Changing an antibody against a fungal rhodanese domain

The starting design was an antibody Fv modelled against a rhodanese domain-containing protein from Basidiomycota. All structures and changes in binding here were computed, not measured.

The target: MSYRFTSPAEAAELLKSDTKTAIIDVRDSDYIGGHITGCIHSPSGSFESDVDKLVKKLKDVPVVIVHCALSQQRGPSCARRYAAAREATDSKSDQDILVLRGGFTAFQAQYKDDPALVEGWSKEIWQSTY

The starting design: VH: EVQLVESGGGLVQPGGSLRLSCAASGFTLSDYWMHWVRQAPGKGLEWVASIQAQADETSYADSVKGRFTISADTSKNTAYLQMNSLRAEDTAVYYCARNEYDDDIPGMAYWGQGTLVTVSS VL: DIQMTQSPSSLSASVGDRVTITCRASQSVAGLFAWYQQKPGKAPKLLIYSATTLQSGVPSRFSGSRSGTDFTLTISSLQPEDFATYYCQQLDISDSYWYTFGQGTKVEIK

Backbone model:
Amino acid sequence: MSYRFTSPAEAAELLKSDTKTAIIDVRDSDYIGGHITGCIHSPSGSFESDVDKLVKKLKDVPVVIVHCALSQQRGPSCARRYAAAREATDSKSDQDILVLRGGFTAFQAQYKDDPALVEGWSKEIWQSTY
Amino acid sequence: EVQLVESGGGLVQPGGSLRLSCAASGFTLSDYWMHWVRQAPGKGLEWVASIQAQADETSYADSVKGRFTISADTSKNTAYLQMNSLRAEDTAVYYCARNEYDDDIPGMAYWGQGTLVTVSS
Amino acid sequence: DIQMTQSPSSLSASVGDRVTITCRASQSVAGLFAWYQQKPGKAPKLLIYSATTLQSGVPSRFSGSRSGTDFTLTISSLQPEDFATYYCQQLDISDSYWYTFGQGTKVEIK
């Protein structure tokens, strides 16, 4: 069971479409400066204990997007764990499991001004810290 | 111990092909982004390509796009760089590198010792 | 494309000197910035990541700072083992994961 990467633009298009799409944000202490509107926050540090509940909660959702700050390590790792748990629960599932390329860092840079996509955005966090 | 060992460098004529290998030990290669970075003699560092092998996700520098292909064999814990249509300006020491583990910290923390590719008539 | 301009290309300094090396990015990079040290015949060594964070095992005389698109590596008191070439590096995530190195700064003994 594998996942694939999706771009911020493709993710935004999915989120604005009629297709149900869930966002799992796995950031830990760096879950600051906003988030994708409507996301489920499931920190990577406790993801293994939470993943079975997520799979059950999202069983009828066609698309699941997992991300962290940059989606280079935590996002892919949690997406792999989610995919394995989904396979173990329903081996016939055709749910799309995606990782957001560039994580929230890339997404907020492009969509920070669109409240349908990003909420809680903080200029202080993104211009003074990063 | 994290170790990266490059091999496959050598002398090749312009227009030729060569495949480099990066054998990884001390970690599971497919859990990380792996990189190739080159350095022409007496010159600076130039990023070449990167791969996340689980997702088969790749990126390439413009200077090599269409000519070079990064790949991995997860069963051998090895990354590869297939270099086709080689040019004199591809002459360099080629390093493979891996990101640091902690969170999404950018930076190539682990490097091999490099393998020399010489493209010459 | 984000362009990197590293300066100076070389400098001469004595042991004990304060050394400053600058990289300028053509646009904002959100702190996705690193510094490397390379000695002749050796692979690069990561010194600083995220613009300001010291890699484990790197002496505290090395520091990084950021002002807008200007990134600075400082060596507060140059030691004999610090004579090397230094490279900045940025990660561009606007479309894909794209890495760019500065041209390098050779630090030579005066």

Heavy and light chain residues carry the prefixes H: and L:, while target residues have none, and numbering runs sequentially along each chain. The antibody's CDR-H3 and CDR-L3 loops met the target's loop from Cys68 to Gln73, with CDR-H3 reaching Arg74 in the helix beyond. CDR-H2 lay against Tyr3 and Phe5, CDR-H1 touched Phe5, Gln72, Gln73 and Arg80, and CDR-L3 extended over Arg101, Gly102, Thr105 and Ala106. Each variant was built on the best design so far, called the template, and compared with it.

The binder bearing alanine in place of L:Tyr99 was predicted to fall far short of the template. This CDR-L3 tyrosine had hydrogen-bonded to Gln72, and without it the binder could not be placed reliably. Alanine lacks both the hydroxyl and the ring, so the lost bond, a cavity or both may have been responsible.

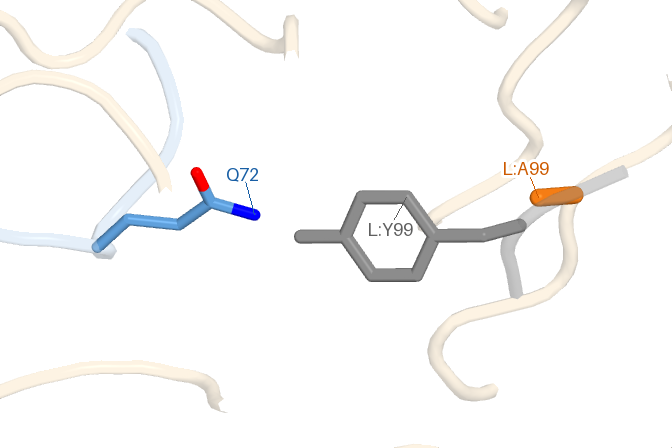
Alanine in place of L:Tyr99 near Gln72, with the old side chain gray, the new one orange and the target blue. In every panel, a dashed line is a polar contact in that particular model; the description keeps to bonds found in a majority of the models.

In the variant with lysine in place of H:Ala55, the predicted hold on the target was much weaker. The alanine, in CDR-H2, had nestled against Tyr3 and Phe5. No dependable binding position emerged for the variant, but a long, charged side chain seems a poor fit for a snug spot beside aromatic rings.

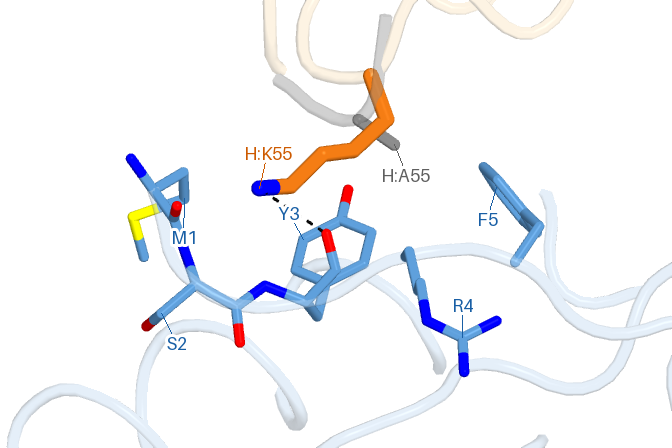
Lysine in place of H:Ala55, with target residues Met1 through Phe5.

Here's what lysine in place of H:Glu57 did: it lowered predicted affinity sharply. The CDR-H2 glutamate had rested on Phe5 and formed a salt bridge with Arg101. Reversing its charge probably turned that attraction into repulsion, though the modelled complex was too uncertain to show it.

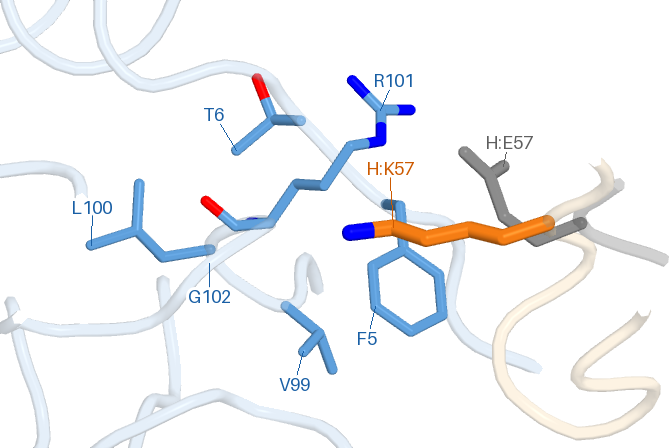
Lysine in place of H:Glu57, laid onto the template's pose near Phe5, Leu100 and Arg101.

The binder bearing tyrosine in place of H:Asp103, valine in place of L:Ala30 and histidine in place of L:Tyr99 was predicted to do far worse than the template. The CDR-H3 aspartate had paired with Arg74, the CDR-L1 alanine had only grazed Thr105, and the tyrosine had bonded to Gln72. No clear pose remained. Losing L:Tyr99 was a plausible cause, given the alanine result, but the three effects could not be separated.

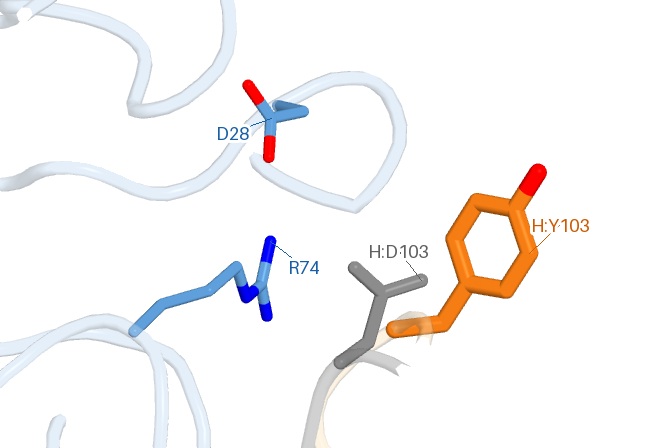
Tyrosine in place of H:Asp103, with Asp28 and Arg74.

In the variant with lysine in place of H:Asp104, the predicted hold was about the same. The CDR-H3 aspartate had lain against Leu70, accepted hydrogen bonds from the backbone of Ala69, Leu70, Gln73 and Arg74, and made a salt bridge with Arg74. Lysine gave all that up and lay against Asp30, while H:Gln52 gained contact with Phe5. An acidic neighbour may have offered some compensation, but the contacts did not fully explain the tolerance. The template kept its aspartate.

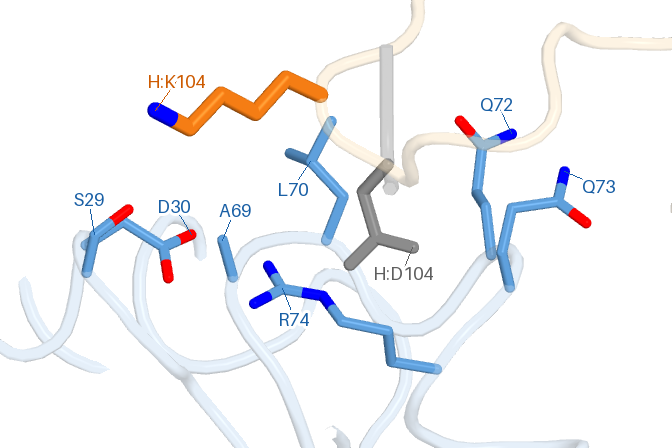
Lysine in place of H:Asp104, with Asp30, Ala69, Leu70, Gln73 and Arg74.

Leucine in place of L:Ile93 lowered predicted affinity. The CDR-L3 isoleucine had sat on Thr105 and Ala106, and leucine kept those contacts and added Gly102. Elsewhere, H:Asn99 gained a hydrogen bond to Gln72 and H:Gln54 lost its bond to Tyr3. Touching more of the target did not help, perhaps because leucine, which branches farther from the backbone, shifted the fit.

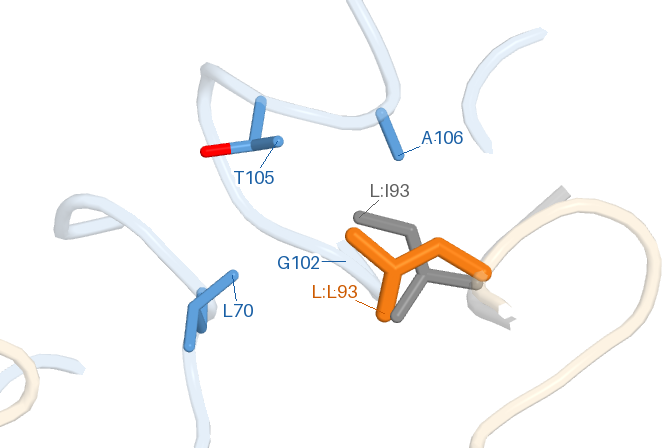
Leucine in place of L:Ile93, with Leu70, Gly102, Thr105 and Ala106.

The binder bearing leucine in place of both H:Glu57 and H:Tyr101, plus glycine in place of H:Pro106, was predicted to underperform the template badly. Its position on the target was unresolved. Leucine could not replace the glutamate's salt bridge to Arg101, a loss shared with the earlier lysine variant. The tyrosine and proline had only brushed Gln73 and Leu70 respectively, but changing them might also have loosened CDR-H3.

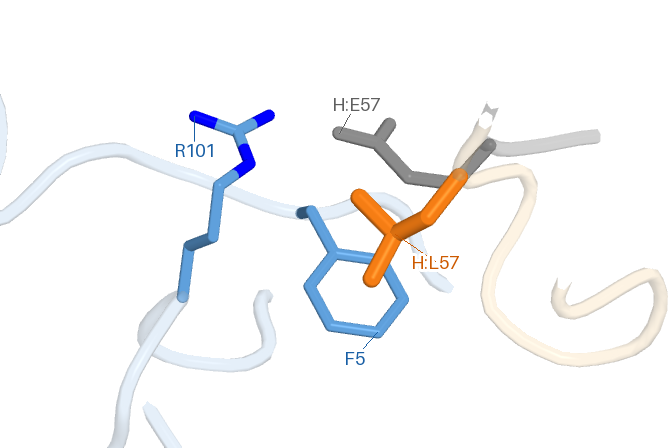
Leucine in place of H:Glu57, laid onto the template's pose beside Phe5 and Arg101.

In the variant with histidine in place of L:Asp95, the computed hold was essentially unchanged, and the change was not kept. Both side chains made only glancing contact with Arg101. This CDR-L3 acid was apparently too peripheral for its charge to matter much.

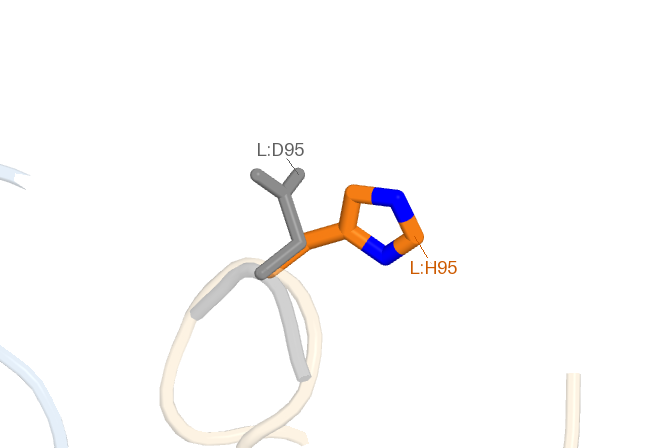
Histidine in place of L:Asp95, with no target residue close enough to draw.

Here's what proline in place of L:Ser96 did: it cut predicted affinity steeply. The serine had scarcely met Arg101, yet the variant had no trustworthy pose. Proline restricts the backbone and removes its amide hydrogen, which may have distorted CDR-L3 just where L:Tyr97 bonded to the backbone of Leu70, Ser71 and Gly102.

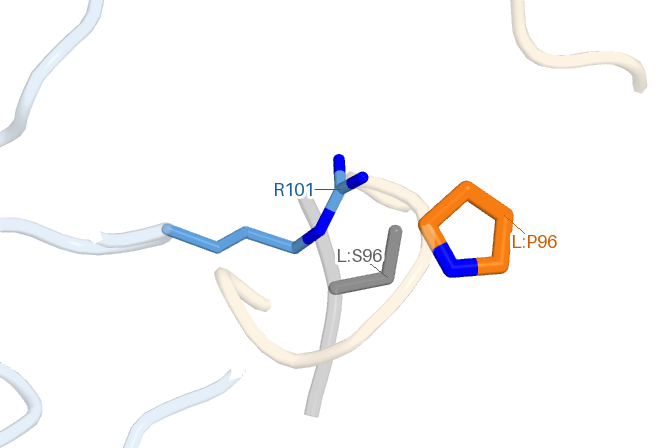
Proline in place of L:Ser96, near Arg101.

The binder bearing leucine in place of L:Phe33 was predicted to outperform the template, and became the new one. Neither side chain at this CDR-L1 position touched the target consistently, and the only difference at the interface was that H:Gln54 lost contact with Arg80. The contacts did not explain the gain, although a smaller residue might have let the nearby loops settle differently.

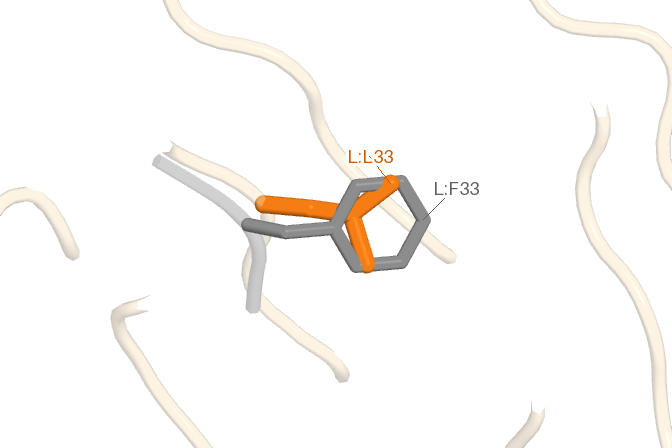
Leucine in place of L:Phe33, with no target residue within drawing range.

In the variant with glycine in place of L:Ser96, the predicted hold stayed about level, so serine remained. Glycine, like serine, only skimmed Arg101. Since the side chain appeared dispensable, proline's effect more likely came from its constraint on the backbone.

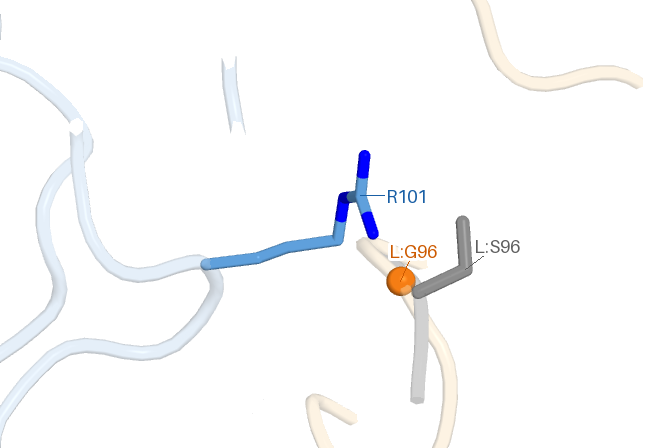
Glycine in place of L:Ser96, near Arg101.

Glutamate in place of H:Gln52 raised predicted affinity, and joined L:Leu33 in the template. The CDR-H2 glutamine had hydrogen-bonded to Tyr3. Glutamate kept that bond and also pressed against Tyr3 and Phe5, while H:Gln54 lost its own bond to Tyr3. A carboxylate is a strong hydrogen-bond acceptor, and its charge may have suited a surface with Arg80 nearby.

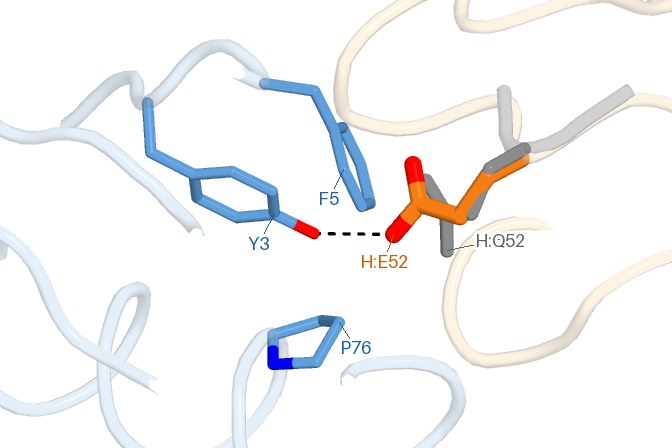
Glutamate in place of H:Gln52, with Tyr3, Phe5 and Pro76.

The binder bearing valine in place of L:Ile93 was predicted to perform like the template, which stayed as it was. By now the isoleucine touched Gly102 as well as Thr105 and Ala106, and valine did the same. Both branch right beside the backbone, unlike leucine, suggesting that shape mattered more here than size.

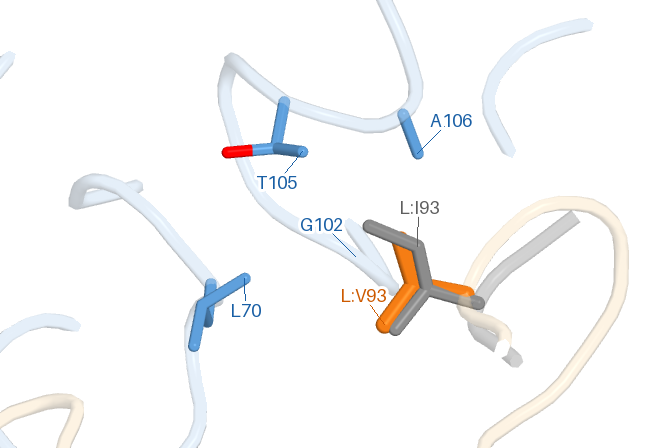
Valine in place of L:Ile93, with Leu70, Gly102, Thr105 and Ala106.

In the variant with arginine in place of H:Ala55, glutamine in place of H:Asp104 and tryptophan in place of L:Tyr97, the predicted hold was far weaker. No reliable complex emerged. Arginine put a long, positive side chain by Tyr3 and Phe5, as lysine had, and glutamine removed the charge facing Arg74. Tryptophan lacked the tyrosine's hydroxyl and needed more room among Gln72, Arg101 and Gly102. Any of these could have contributed.

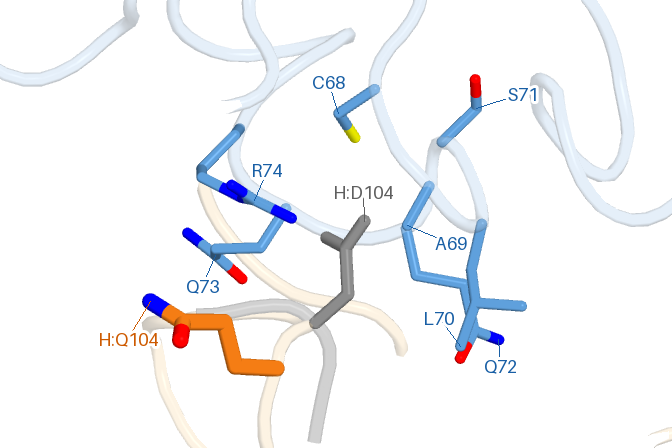
Glutamine in place of H:Asp104, laid onto the template's pose beside Cys68 through Arg74.

Here's what serine in place of H:Asp104, histidine in place of L:Ser96 and proline in place of L:Tyr97 did together: they greatly lowered predicted affinity. Again the pose was uncertain. The aspartate and tyrosine had both bonded to the backbone of the loop around Leu70, so this variant disturbed that grip from both chains, while also altering the slight contact with Arg101. Proline may have bent CDR-L3 too, but no change could be singled out.

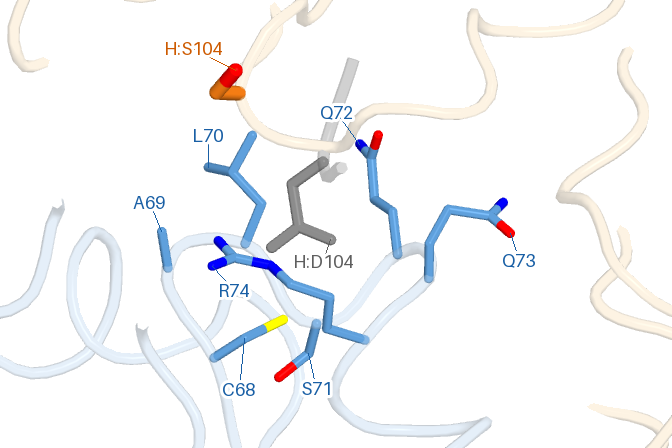
Serine in place of H:Asp104, with Cys68 through Arg74.

The binder bearing threonine in place of L:Asp95 was predicted to match the template, and was not carried forward. Threonine stayed at the fringe of Arg101, as aspartate and histidine had, again suggesting that this side chain contributed little.

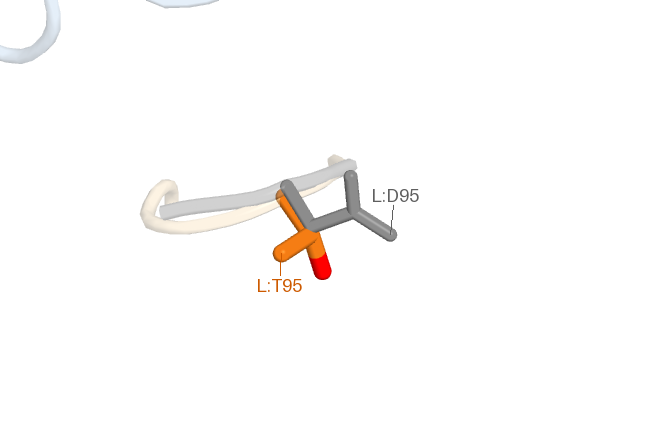
Threonine in place of L:Asp95, with no target residue near enough to show.

In the variant with asparagine in place of H:Asp103, valine in place of L:Leu32 and arginine in place of L:Ser96, the predicted hold was stronger, and all three changes entered the template. The aspartate had by then been making only faint contact with Gln73 and Arg74, whereas asparagine formed a backbone hydrogen bond with Arg74. Valine, in CDR-L1, largely gave up leucine's contact with Leu70. The new arginine lay against Arg101 despite their like charges, which flat guanidinium groups can sometimes tolerate.

Elsewhere, H:Tyr101 settled against Gln72 and Gln73 and bonded to the Gln72 backbone. H:Asp31 and H:Tyr32 lost their contacts with Gln73, and H:Asp104 lost its bond to Ala69. The gain may have come from this reseating of CDR-H3, but it could not be assigned to any one change.

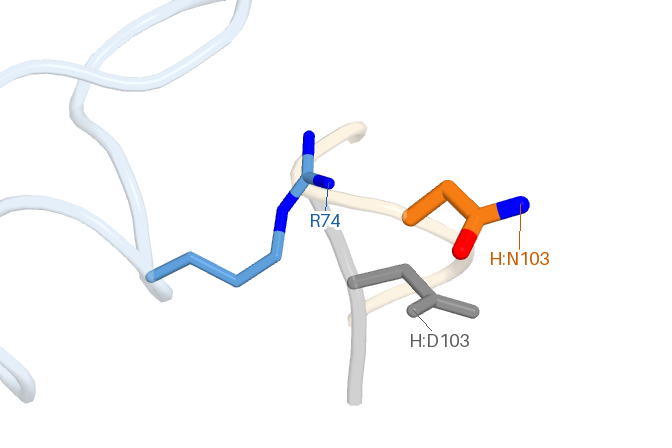
Asparagine in place of H:Asp103, with Arg74.

That variant was the best overall, with a confidently modelled interface and predicted binding far better than at the start. It carried H:Glu52, H:Asn103, L:Val32, L:Leu33 and L:Arg96.

The final design: VH: EVQLVESGGGLVQPGGSLRLSCAASGFTLSDYWMHWVRQAPGKGLEWVASIEAQADETSYADSVKGRFTISADTSKNTAYLQMNSLRAEDTAVYYCARNEYDNDIPGMAYWGQGTLVTVSS VL: DIQMTQSPSSLSASVGDRVTITCRASQSVAGVLAWYQQKPGKAPKLLIYSATTLQSGVPSRFSGSRSGTDFTLTISSLQPEDFATYYCQQLDISDRYWYTFGQGTKVEIK

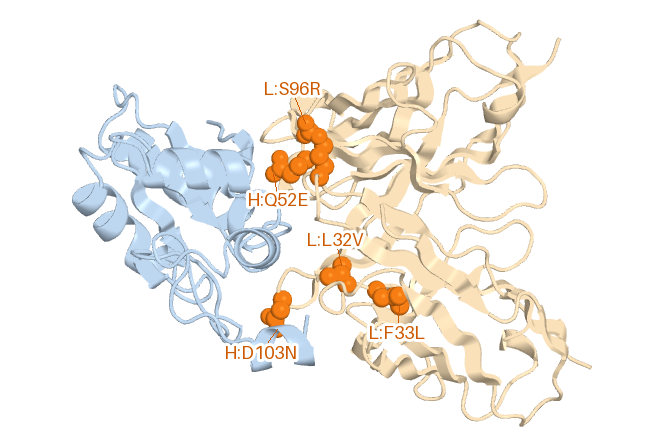
The final complex, with the target pale blue, the binder pale orange and side chains that differ from the start as orange spheres.

The predictions favored a binder that surrounded Gln72 and bonded to the backbone of its loop. Tyrosine at L:99 reached the Gln72 side chain, joined by H:Trp33, H:Asn99 and H:Tyr101, while L:Tyr97 held the backbone of Leu70, Ser71 and Gly102. Every variant that replaced either light-chain tyrosine fared much worse, though L:Tyr97 was never changed alone. H:Asp104 also bonded extensively to this loop, yet lysine was tolerated there.

Around Tyr3 and Phe5, the predictions favored a small residue at H:55 flanked by acids: H:Glu57 facing Arg101, and H:Glu52, which in the final complex joined H:Asp31 in pairing with Arg80. Over Thr105 and Ala106 they favored isoleucine or valine at L:93. There was more freedom at L:95 and L:96, and leucine beat phenylalanine at L:33 without steadily touching the target. The predictions argued against long, positive side chains at H:55 or H:57, leucine at L:93 and proline at L:96.